The target was a LysR family transcriptional regulator from Flavobacteria, possibly a single domain of the full protein. Its binding site, addressed here with a nanobody, was a largely helical surface bordered by short strands and a glycine-rich loop. All structures and binding outcomes below were computed, and none was measured.

Target sequence: MDEQQAFQIECRVWINSNNESFLGKGRITLLKNIQHYGSISKAAKEMGMSYKKAWSLVSSMNSKFKIPLVIGSVGGTNGGGSCLSETGRSLINIYDSIIDSNQEFLKNELQKLDIIA

Starting nanobody sequence: QVQLQESGGGLVQAGGSLRLSCTTSGLTSRRIDYSWFRQAPGEEREFVGAIMWNGPITDYADSVKGRFTISRDNAKNTFYLQMNSLKTEDTAVYYCAALARSPRSPDDADMYWGQGTQVTVSS

The predicted pose of the binder on its target:
């Protein structure tokens, strides 16, 4: 096997809404961590993000949809929590699908450079 | 003019309870997230808990989960922090805060702060 690395393509993808940044890797990562930890504060801590910034981002994302992306989970003895709505989970899946399809396309295009080199 | 005013702070013995109130005025947005923060001497201000505008979405710091409860009364423009089973490490200045969307920039939110109220938990 050839262990030497020849070329790599790097790509950043984000979605705008009304000419403003709406959704990118950072916000998607925050949503994923909220779903995983059940808590905005824990998600923020895991990412090294201030609680103020995380709360502002969630409030901003929720304001752009009729159905909020982050919602309250049914309360238990832990004093409440948060999770993603179906819309929030769907948005993650859509973004990941875009990323996966784009990476596969770029991988195939990069093969043209390797053949020439 | 937006104003937030805390009340209900004071001295309490460990194991006791205290309820903080935050009365708001001048907020024109219907989408306001309320939160509590605290700052002990020599430490950075830390998040305590929050309640989101669109229902009972709440979040708490691990150190206070199960002991503290945030609630709001929109009719009185007031939100609360019920603090139970207090510990000496809960001693701090407690600040209320409101995160409200700006009418001039709907994607931006403005953060407003109260002046703080002292909570002292003695052993």
């Amino acid at each position: 096997m050839d262990e030497q690395q020849a070329f790599q393509i790097e790509c950043r993808v984000w979605i705008n809404s009304n000419n403003e940044s709406f959704l990118g890797k950072g916000r998607i990562t925050l949503l994923k961590n909220i779903q995983h930890y059940g808590s905005i504060s824990k998600a923020a801590k895991e990412m090294g993000m201030s609680y103020k910034k995380a709360w502002s981002l969630v409030s901003s994302m929720n304001s752009k949809f009729k159905i909020p992306l982050v919602i309250g989970s049914v309360g238990g003895t832990n004093g409440g929590g948060s999770c993603l709505s179906e819309t929030g989970r769907s948005l993650i899946n859509i973004y990941d699908s875009i990323i996966d399809s784009n990476q596969e396309f770029l991988k195939n295009e990069l093969q043209k450079l390797d053949i020439i080199a | 003019q937006v104003q937030l005013q805390e009340s209900g702070g004071g001295l309490v013995q460990a194991g006791g309870s205290l309820r903080l109130s935050c009365t708001t005025s001048g907020l024109t947005s219907r989408r306001i997230d309320y939160s509590w923060f605290r700052q002990a001497p020599g430490e950075e201000r830390e998040f305590v808990g929050a309640i989101m505008w669109n229902g009972p979405i709440t979040d708490y710091a691990d150190s206070v989960k199960g002991r503290f409860t945030i609630s709001r009364d929109n009719a009185k423009n007031t939100f609360y922090l019920q603090m139970n089973s207090l510990k000496t490490e809960d001693t701090a200045v407690y600040y209320c805060a409101a995160l409200a969307r700006s009418p001039r920039s709907p994607d931006d939110a403005d953060m407003y702060w109260g002046q703080g109220t002292q909570v002292t938990v003695s052993s």

Residues were numbered sequentially along each chain, without an antibody numbering scheme. Each round mutated the nanobody and compared the result with the reference, the best design up to that point.

Round 1 changed Asp59 to Asn in CDR2. The aspartate had hydrogen bonded to target Ser39 and Ser41 and to the backbone of Ile40 and Ser41, while resting against Trp55. The variant was far less likely to bind, by the model, and was discarded. It had no reliable pose. Asparagine replaces a charged oxygen with a hydrogen bond donor, probably a poor match for a pocket already lined with donors.

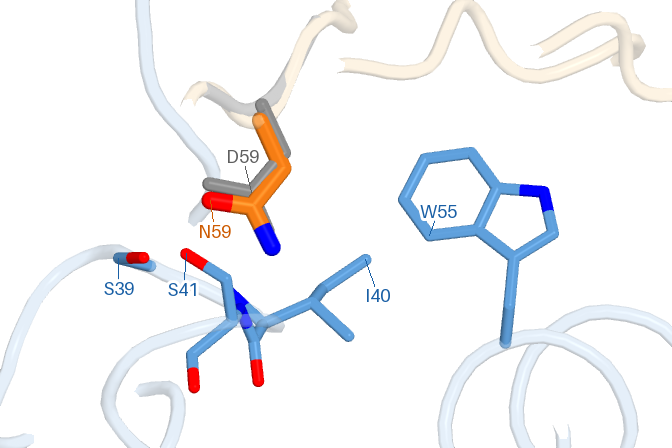
Asp59 to Asn, overlaid on the reference pose near target Ser39, Ile40, Ser41 and Trp55, with the old side chain gray, the new one orange and the target blue. Throughout, dashed lines are the polar contacts of just the one model drawn; the discussion ignores those that don't recur across predictions.

Round 2 combined Asp33 to Asn, Ile57 to Lys, Thr58 to Ser and Asp59 to Trp. In CDR1, Asp33 had hydrogen bonded to target Trp55 and Ser59. In CDR2, Ile57 had lain along the target strand from Val70 to Gly72, Thr58 had grazed the glycine-rich loop, and Asp59 had occupied its pocket. The predicted effect was strongly negative, and the reference stood. The model could not place this variant with confidence. Bulk in the polar pocket and charge against the strand were both plausible causes, but neither was isolated.

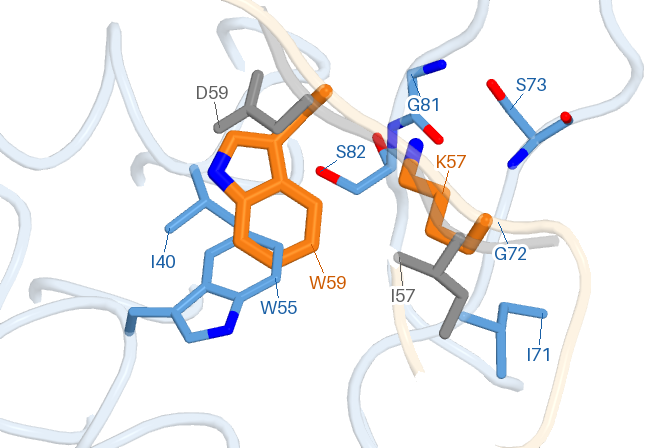
Asp59 to Trp and Ile57 to Lys, overlaid on the reference pose near target Ile40, Trp55, Ile71 and Gly72.

In round 3, Asp107 to Leu altered a CDR3 residue that had only brushed target Ser60. The mutation was predicted to weaken binding and was dropped. No dependable pose emerged, a result that so faint a contact did not explain.

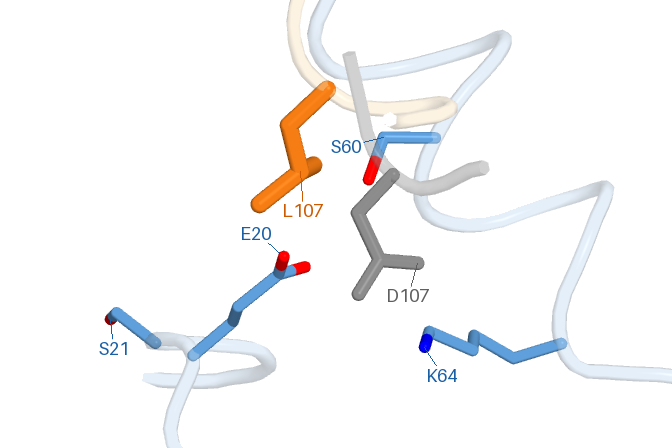
Asp107 to Leu beside target Glu20, Ser21, Ser60 and Lys64.

Round 4 introduced Pro56 to Thr, Ile57 to Leu, Asp59 to Ser and Arg101 to Pro. Pro56 had skimmed target Gly72, Ile57 and Asp59 had held the strand and pocket, and Arg101 in CDR3 had hydrogen bonded to target Ser63. The variant came out about level in the prediction and was not adopted. Its pose shifted: Thr56 formed a backbone hydrogen bond with target Gly72, Leu57 met target Ile40, Trp55 and Ile71, and the new serine bonded to target Tyr51. Pro101 made no lasting contact, but binder Trp53 reached target Ser59 and Ser63. This rearrangement may have compensated for the missing carboxylate.

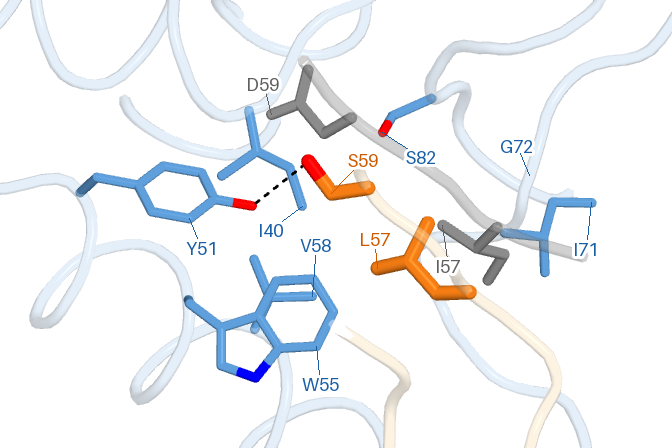
Ile57 to Leu and Asp59 to Ser among target Ile40, Tyr51, Trp55 and Ile71.

Round 5 tested Arg101 to Ile alone, replacing the side chain bonded to target Ser63. Predicted binding was essentially unchanged, so the arginine stayed. The isoleucine settled against target Ser59, and binder Pro106 gained contact with target Ser56 and Leu57. The bond to Ser63 thus appeared replaceable.

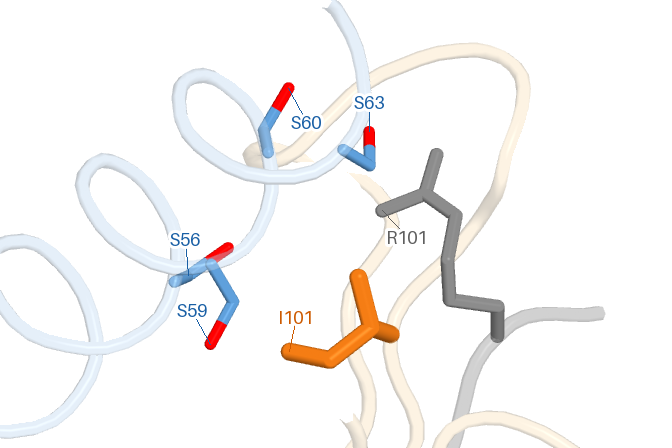
Arg101 to Ile near target Ser56, Ser59, Ser60 and Ser63.

Round 6 took Asp33 to Asn on its own, at the residue bonded to target Trp55 and Ser59. This design came out ahead in the prediction and became the reference. Asn33 still bonded to target Ser59 and lay against Trp55, though without a hydrogen bond to the indole. Target Tyr51 gained a hydrogen bond from binder Ser35 and packing from Phe37 and Ala50, while binder Asp59 and Arg101 lost some packing. A neutral amide is probably cheaper to bury beside aromatic rings than a carboxylate. The result also suggested that the other mutations had caused the loss in round 2.

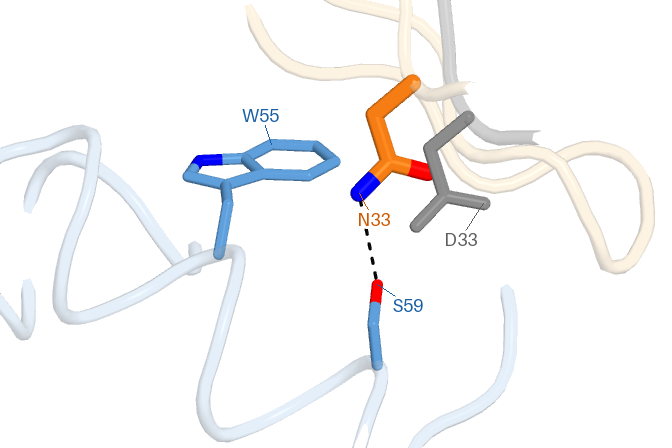
Asp33 to Asn with target Trp55 and Ser59.

In round 7, Ala50 to His changed a CDR2 residue nestled against target Tyr51 and Trp55. It was predicted to diminish binding sharply and was rejected. The model found no convincing pose, most likely because an imidazole could not fit where a methyl group had sat between the two rings.

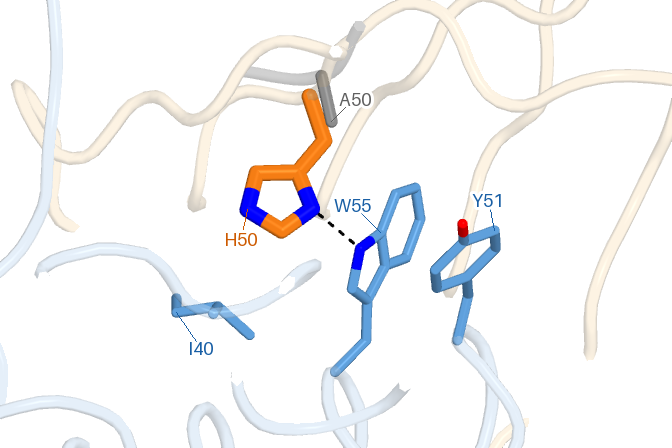
Ala50 to His near target Ile40, Tyr51 and Trp55.

Round 8 changed Asp59 to Glu. In the reference, the aspartate had bonded to target Ser39 and Ser41 and touched Trp55. The mutation was predicted to strengthen binding greatly, and it was carried forward. Glu59 kept those contacts, added hydrogen bonds to target Ser82 and the Ile40 backbone, and packed against Ile40 and Gly81. Binder Pro56 also paired with the backbone of target Gly72, and Asn54 bonded to that of target Ser59. The extra methylene apparently let the same charged group reach more of the pocket's donors.

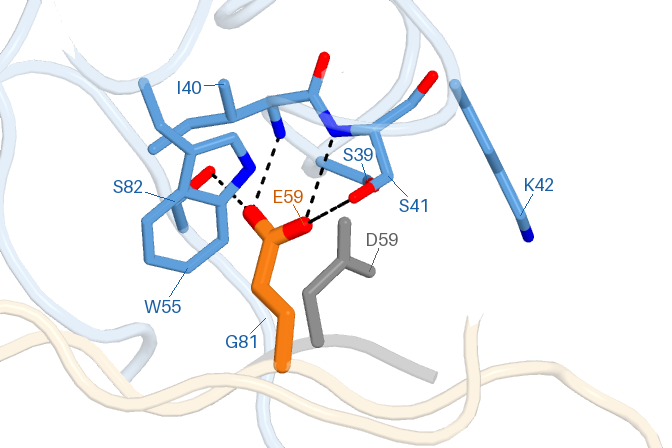
Asp59 to Glu among target Ser39, Ile40, Ser41, Trp55, Gly81 and Ser82.

Round 9 brought together Tyr34 to Ile, Glu59 to Leu, Arg101 to Asn and Met111 to Ile. Tyr34 and Arg101 had been marginally in touch with target Tyr51 and Glu20, respectively, Glu59 had filled the pocket, and Met111 in CDR3 had leaned on target Tyr51 and Lys52. The variant fell far behind in the prediction and was set aside. Its pose was unresolved. Leucine's inability to accept the pocket's hydrogen bonds was a likely contributor, although the mutations were not separated.

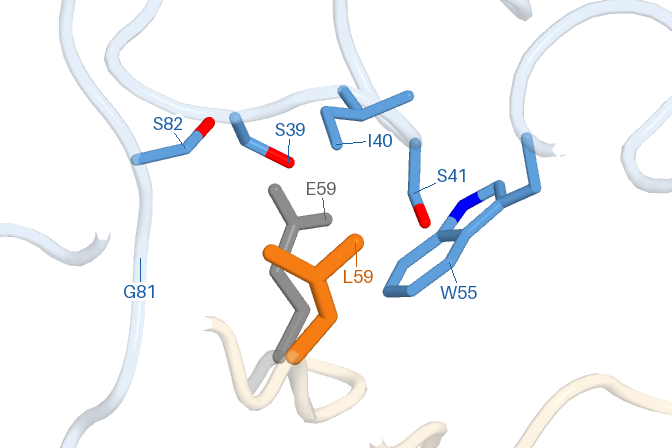
Glu59 to Leu, overlaid on the reference pose near target Ser39, Ile40, Ser41 and Ser82.

Round 10 changed Gly55 to Ser in CDR2, where the glycine had hovered near target Asn62, Pro68 and the strand. The predicted effect was negative, and the glycine was retained. The serine touched target Pro68, but the hydrogen bonds from binder Asn54 and Pro56 to the target backbone disappeared. A small side chain may have disturbed the turn without offering enough packing in return.

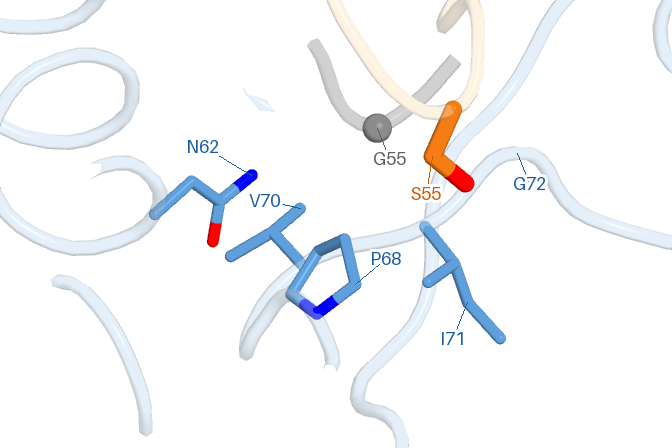
Gly55 to Ser near target Asn62, Pro68, Val70 and Gly72.

In round 11, Pro56 to Gly replaced the residue whose backbone had paired with target Gly72. The variant was about as likely to bind, by the model, and the reference remained. Gly56 made only faint contact, but binder Gly55 took over the bond to Gly72, and Asn54 switched from target Ser59 to Asn62. The turn seemed able to meet the strand in either arrangement.

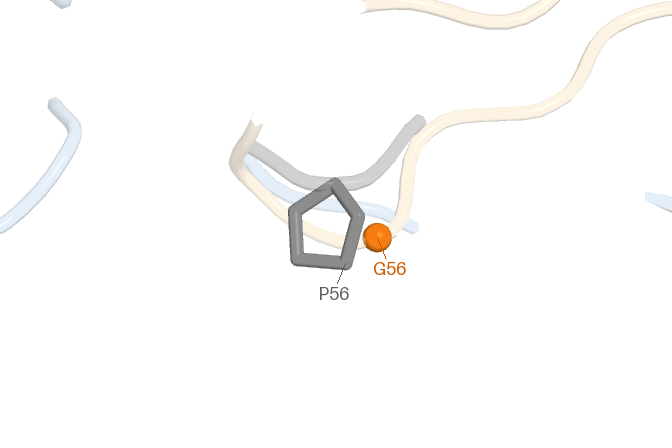
Pro56 to Gly, with no target residue near enough to be drawn.

Round 12 combined Trp53 to Arg, Gly55 to Tyr, Pro56 to Gly and Thr58 to Gln, all in CDR2. Trp53 had rested on target Ser63, Gly55 had lain loosely near Pro68, and Pro56 and Thr58 had made backbone bonds to target Gly72 and Gly81. The set was predicted to boost binding and became the reference. Binder Tyr55 packed against target Asn62 and Pro68 and assumed the bond to Gly72. Gln58 preserved the bond to Gly81, while Arg53 and Gly56 made little contact. Binder Asn33 also gained a hydrogen bond to target Tyr51, although Ala50, Met52 and Asn54 each lost contact elsewhere. The tyrosine ring may have supplied useful surface, but the gain belonged to the set as a whole.

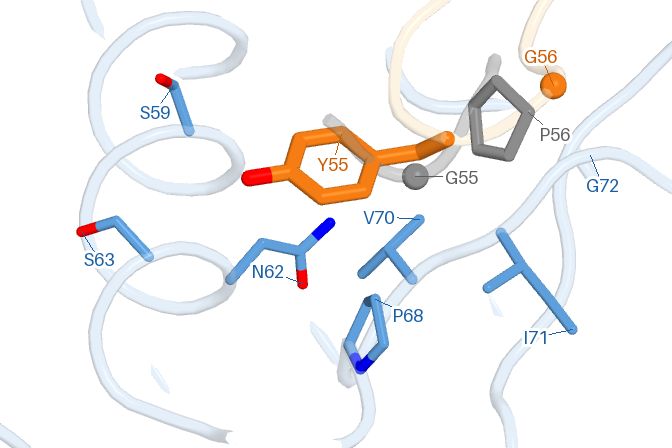
Gly55 to Tyr and Pro56 to Gly near target Asn62, Pro68, Val70 and Gly72.

Round 13 changed Tyr55 to Arg, removing the binder ring that had covered target Asn62 and Pro68. The predicted effect was large and negative, so the tyrosine stayed. Arginine maintained the contact with Pro68 and the backbone bond to Gly72 but lost Asn62. A flexible, charged side chain probably suited this uncharged patch poorly.

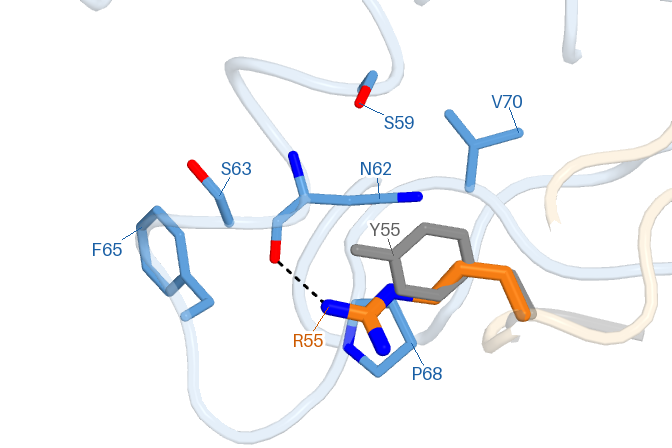
Tyr55 to Arg near target Asn62, Phe65, Pro68 and Val70.

In round 14, Asp108 to Asn neutralized a CDR3 residue at the fringe of target Lys53 and Ser56. The prediction hardly moved, and the mutation was not kept. Asn108 had no persistent partner, suggesting that the charge had mattered little despite the nearby lysine.

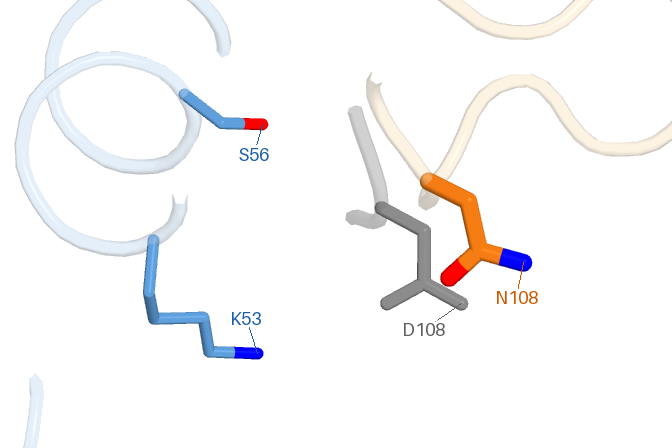
Asp108 to Asn beside target Lys53 and Ser56.

Round 15 changed Leu99 to Pro in CDR3, where the leucine had pressed against target Lys52 and Trp55. The variant was much less likely to bind, by the model, and was discarded. Proline made no stable contact, and the hydrogen bonds from binder Asn33 and Ser35 to target Tyr51 vanished as well. Its shorter reach and constrained backbone probably unsettled the neighboring interface.

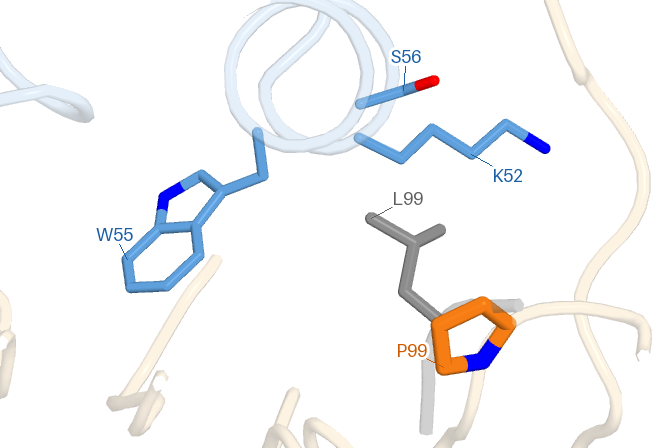
Leu99 to Pro near target Lys52, Trp55 and Ser56.

Round 16 changed Tyr55 to Leu, again at the binder residue lying on target Asn62 and Pro68. It came out behind in the prediction and was not adopted. Like arginine, leucine held Pro68 and Gly72 but missed Asn62, and a new contact between binder Met111 and target Lys52 did not compensate. Hydrophobicity alone seemed a poor substitute for the breadth of the ring.

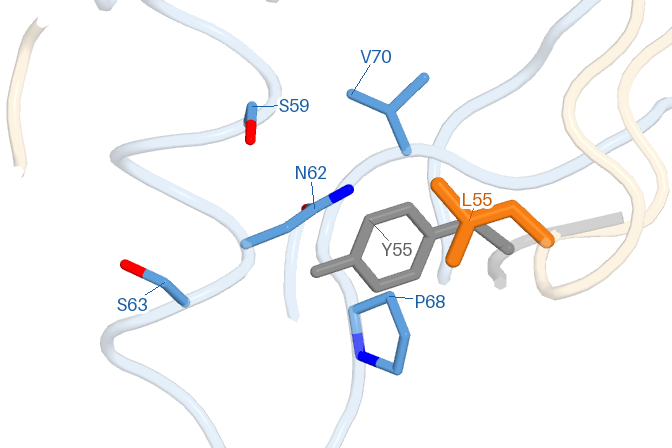
Tyr55 to Leu near target Ser59, Asn62, Pro68 and Val70.

The best design overall was that of round 12, carrying Asp33 to Asn, Trp53 to Arg, Gly55 to Tyr, Pro56 to Gly, Thr58 to Gln and Asp59 to Glu. It came out far ahead of the start in the prediction, with a confidently modelled interface.

Final nanobody sequence: QVQLQESGGGLVQAGGSLRLSCTTSGLTSRRINYSWFRQAPGEEREFVGAIMRNYGIQEYADSVKGRFTISRDNAKNTFYLQMNSLKTEDTAVYYCAALARSPRSPDDADMYWGQGTQVTVSS

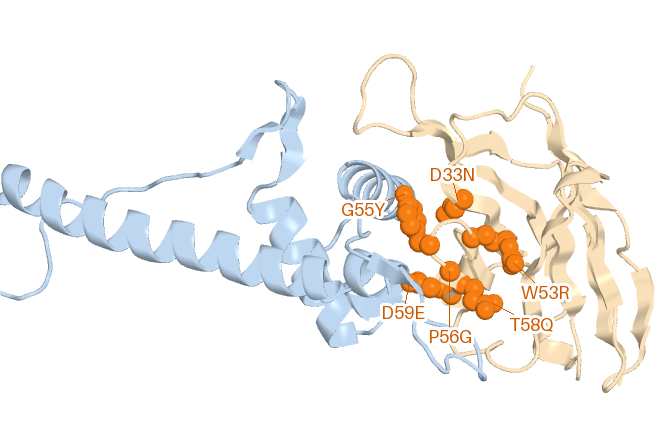
The final complex, with the target pale blue, the binder pale orange and the side chains that differ from the start as orange spheres.

Taken together, the predictions favored a carboxylate at binder position 59, preferably glutamate, reaching target Ser39, Ser41, Ser82 and the adjoining backbone. Serine was tolerated there only alongside other mutations and a shifted pose. Around target Tyr51 and Trp55, they favored a neutral amide at binder position 33, a small residue at 50 and leucine at 99. Along the target strand, the preferred design placed an aliphatic side chain at binder position 57, with tyrosine at 55 spanning target Asn62 and Pro68. Binder Asp107 was worth retaining, and in the final model it formed a salt bridge with target Arg27. Binder positions 56, 101 and 108 tolerated the single mutations tried. The substitutions to avoid, by the model, were asparagine at 59, histidine at 50, proline at 99, leucine at 107, and serine, leucine or especially arginine at 55.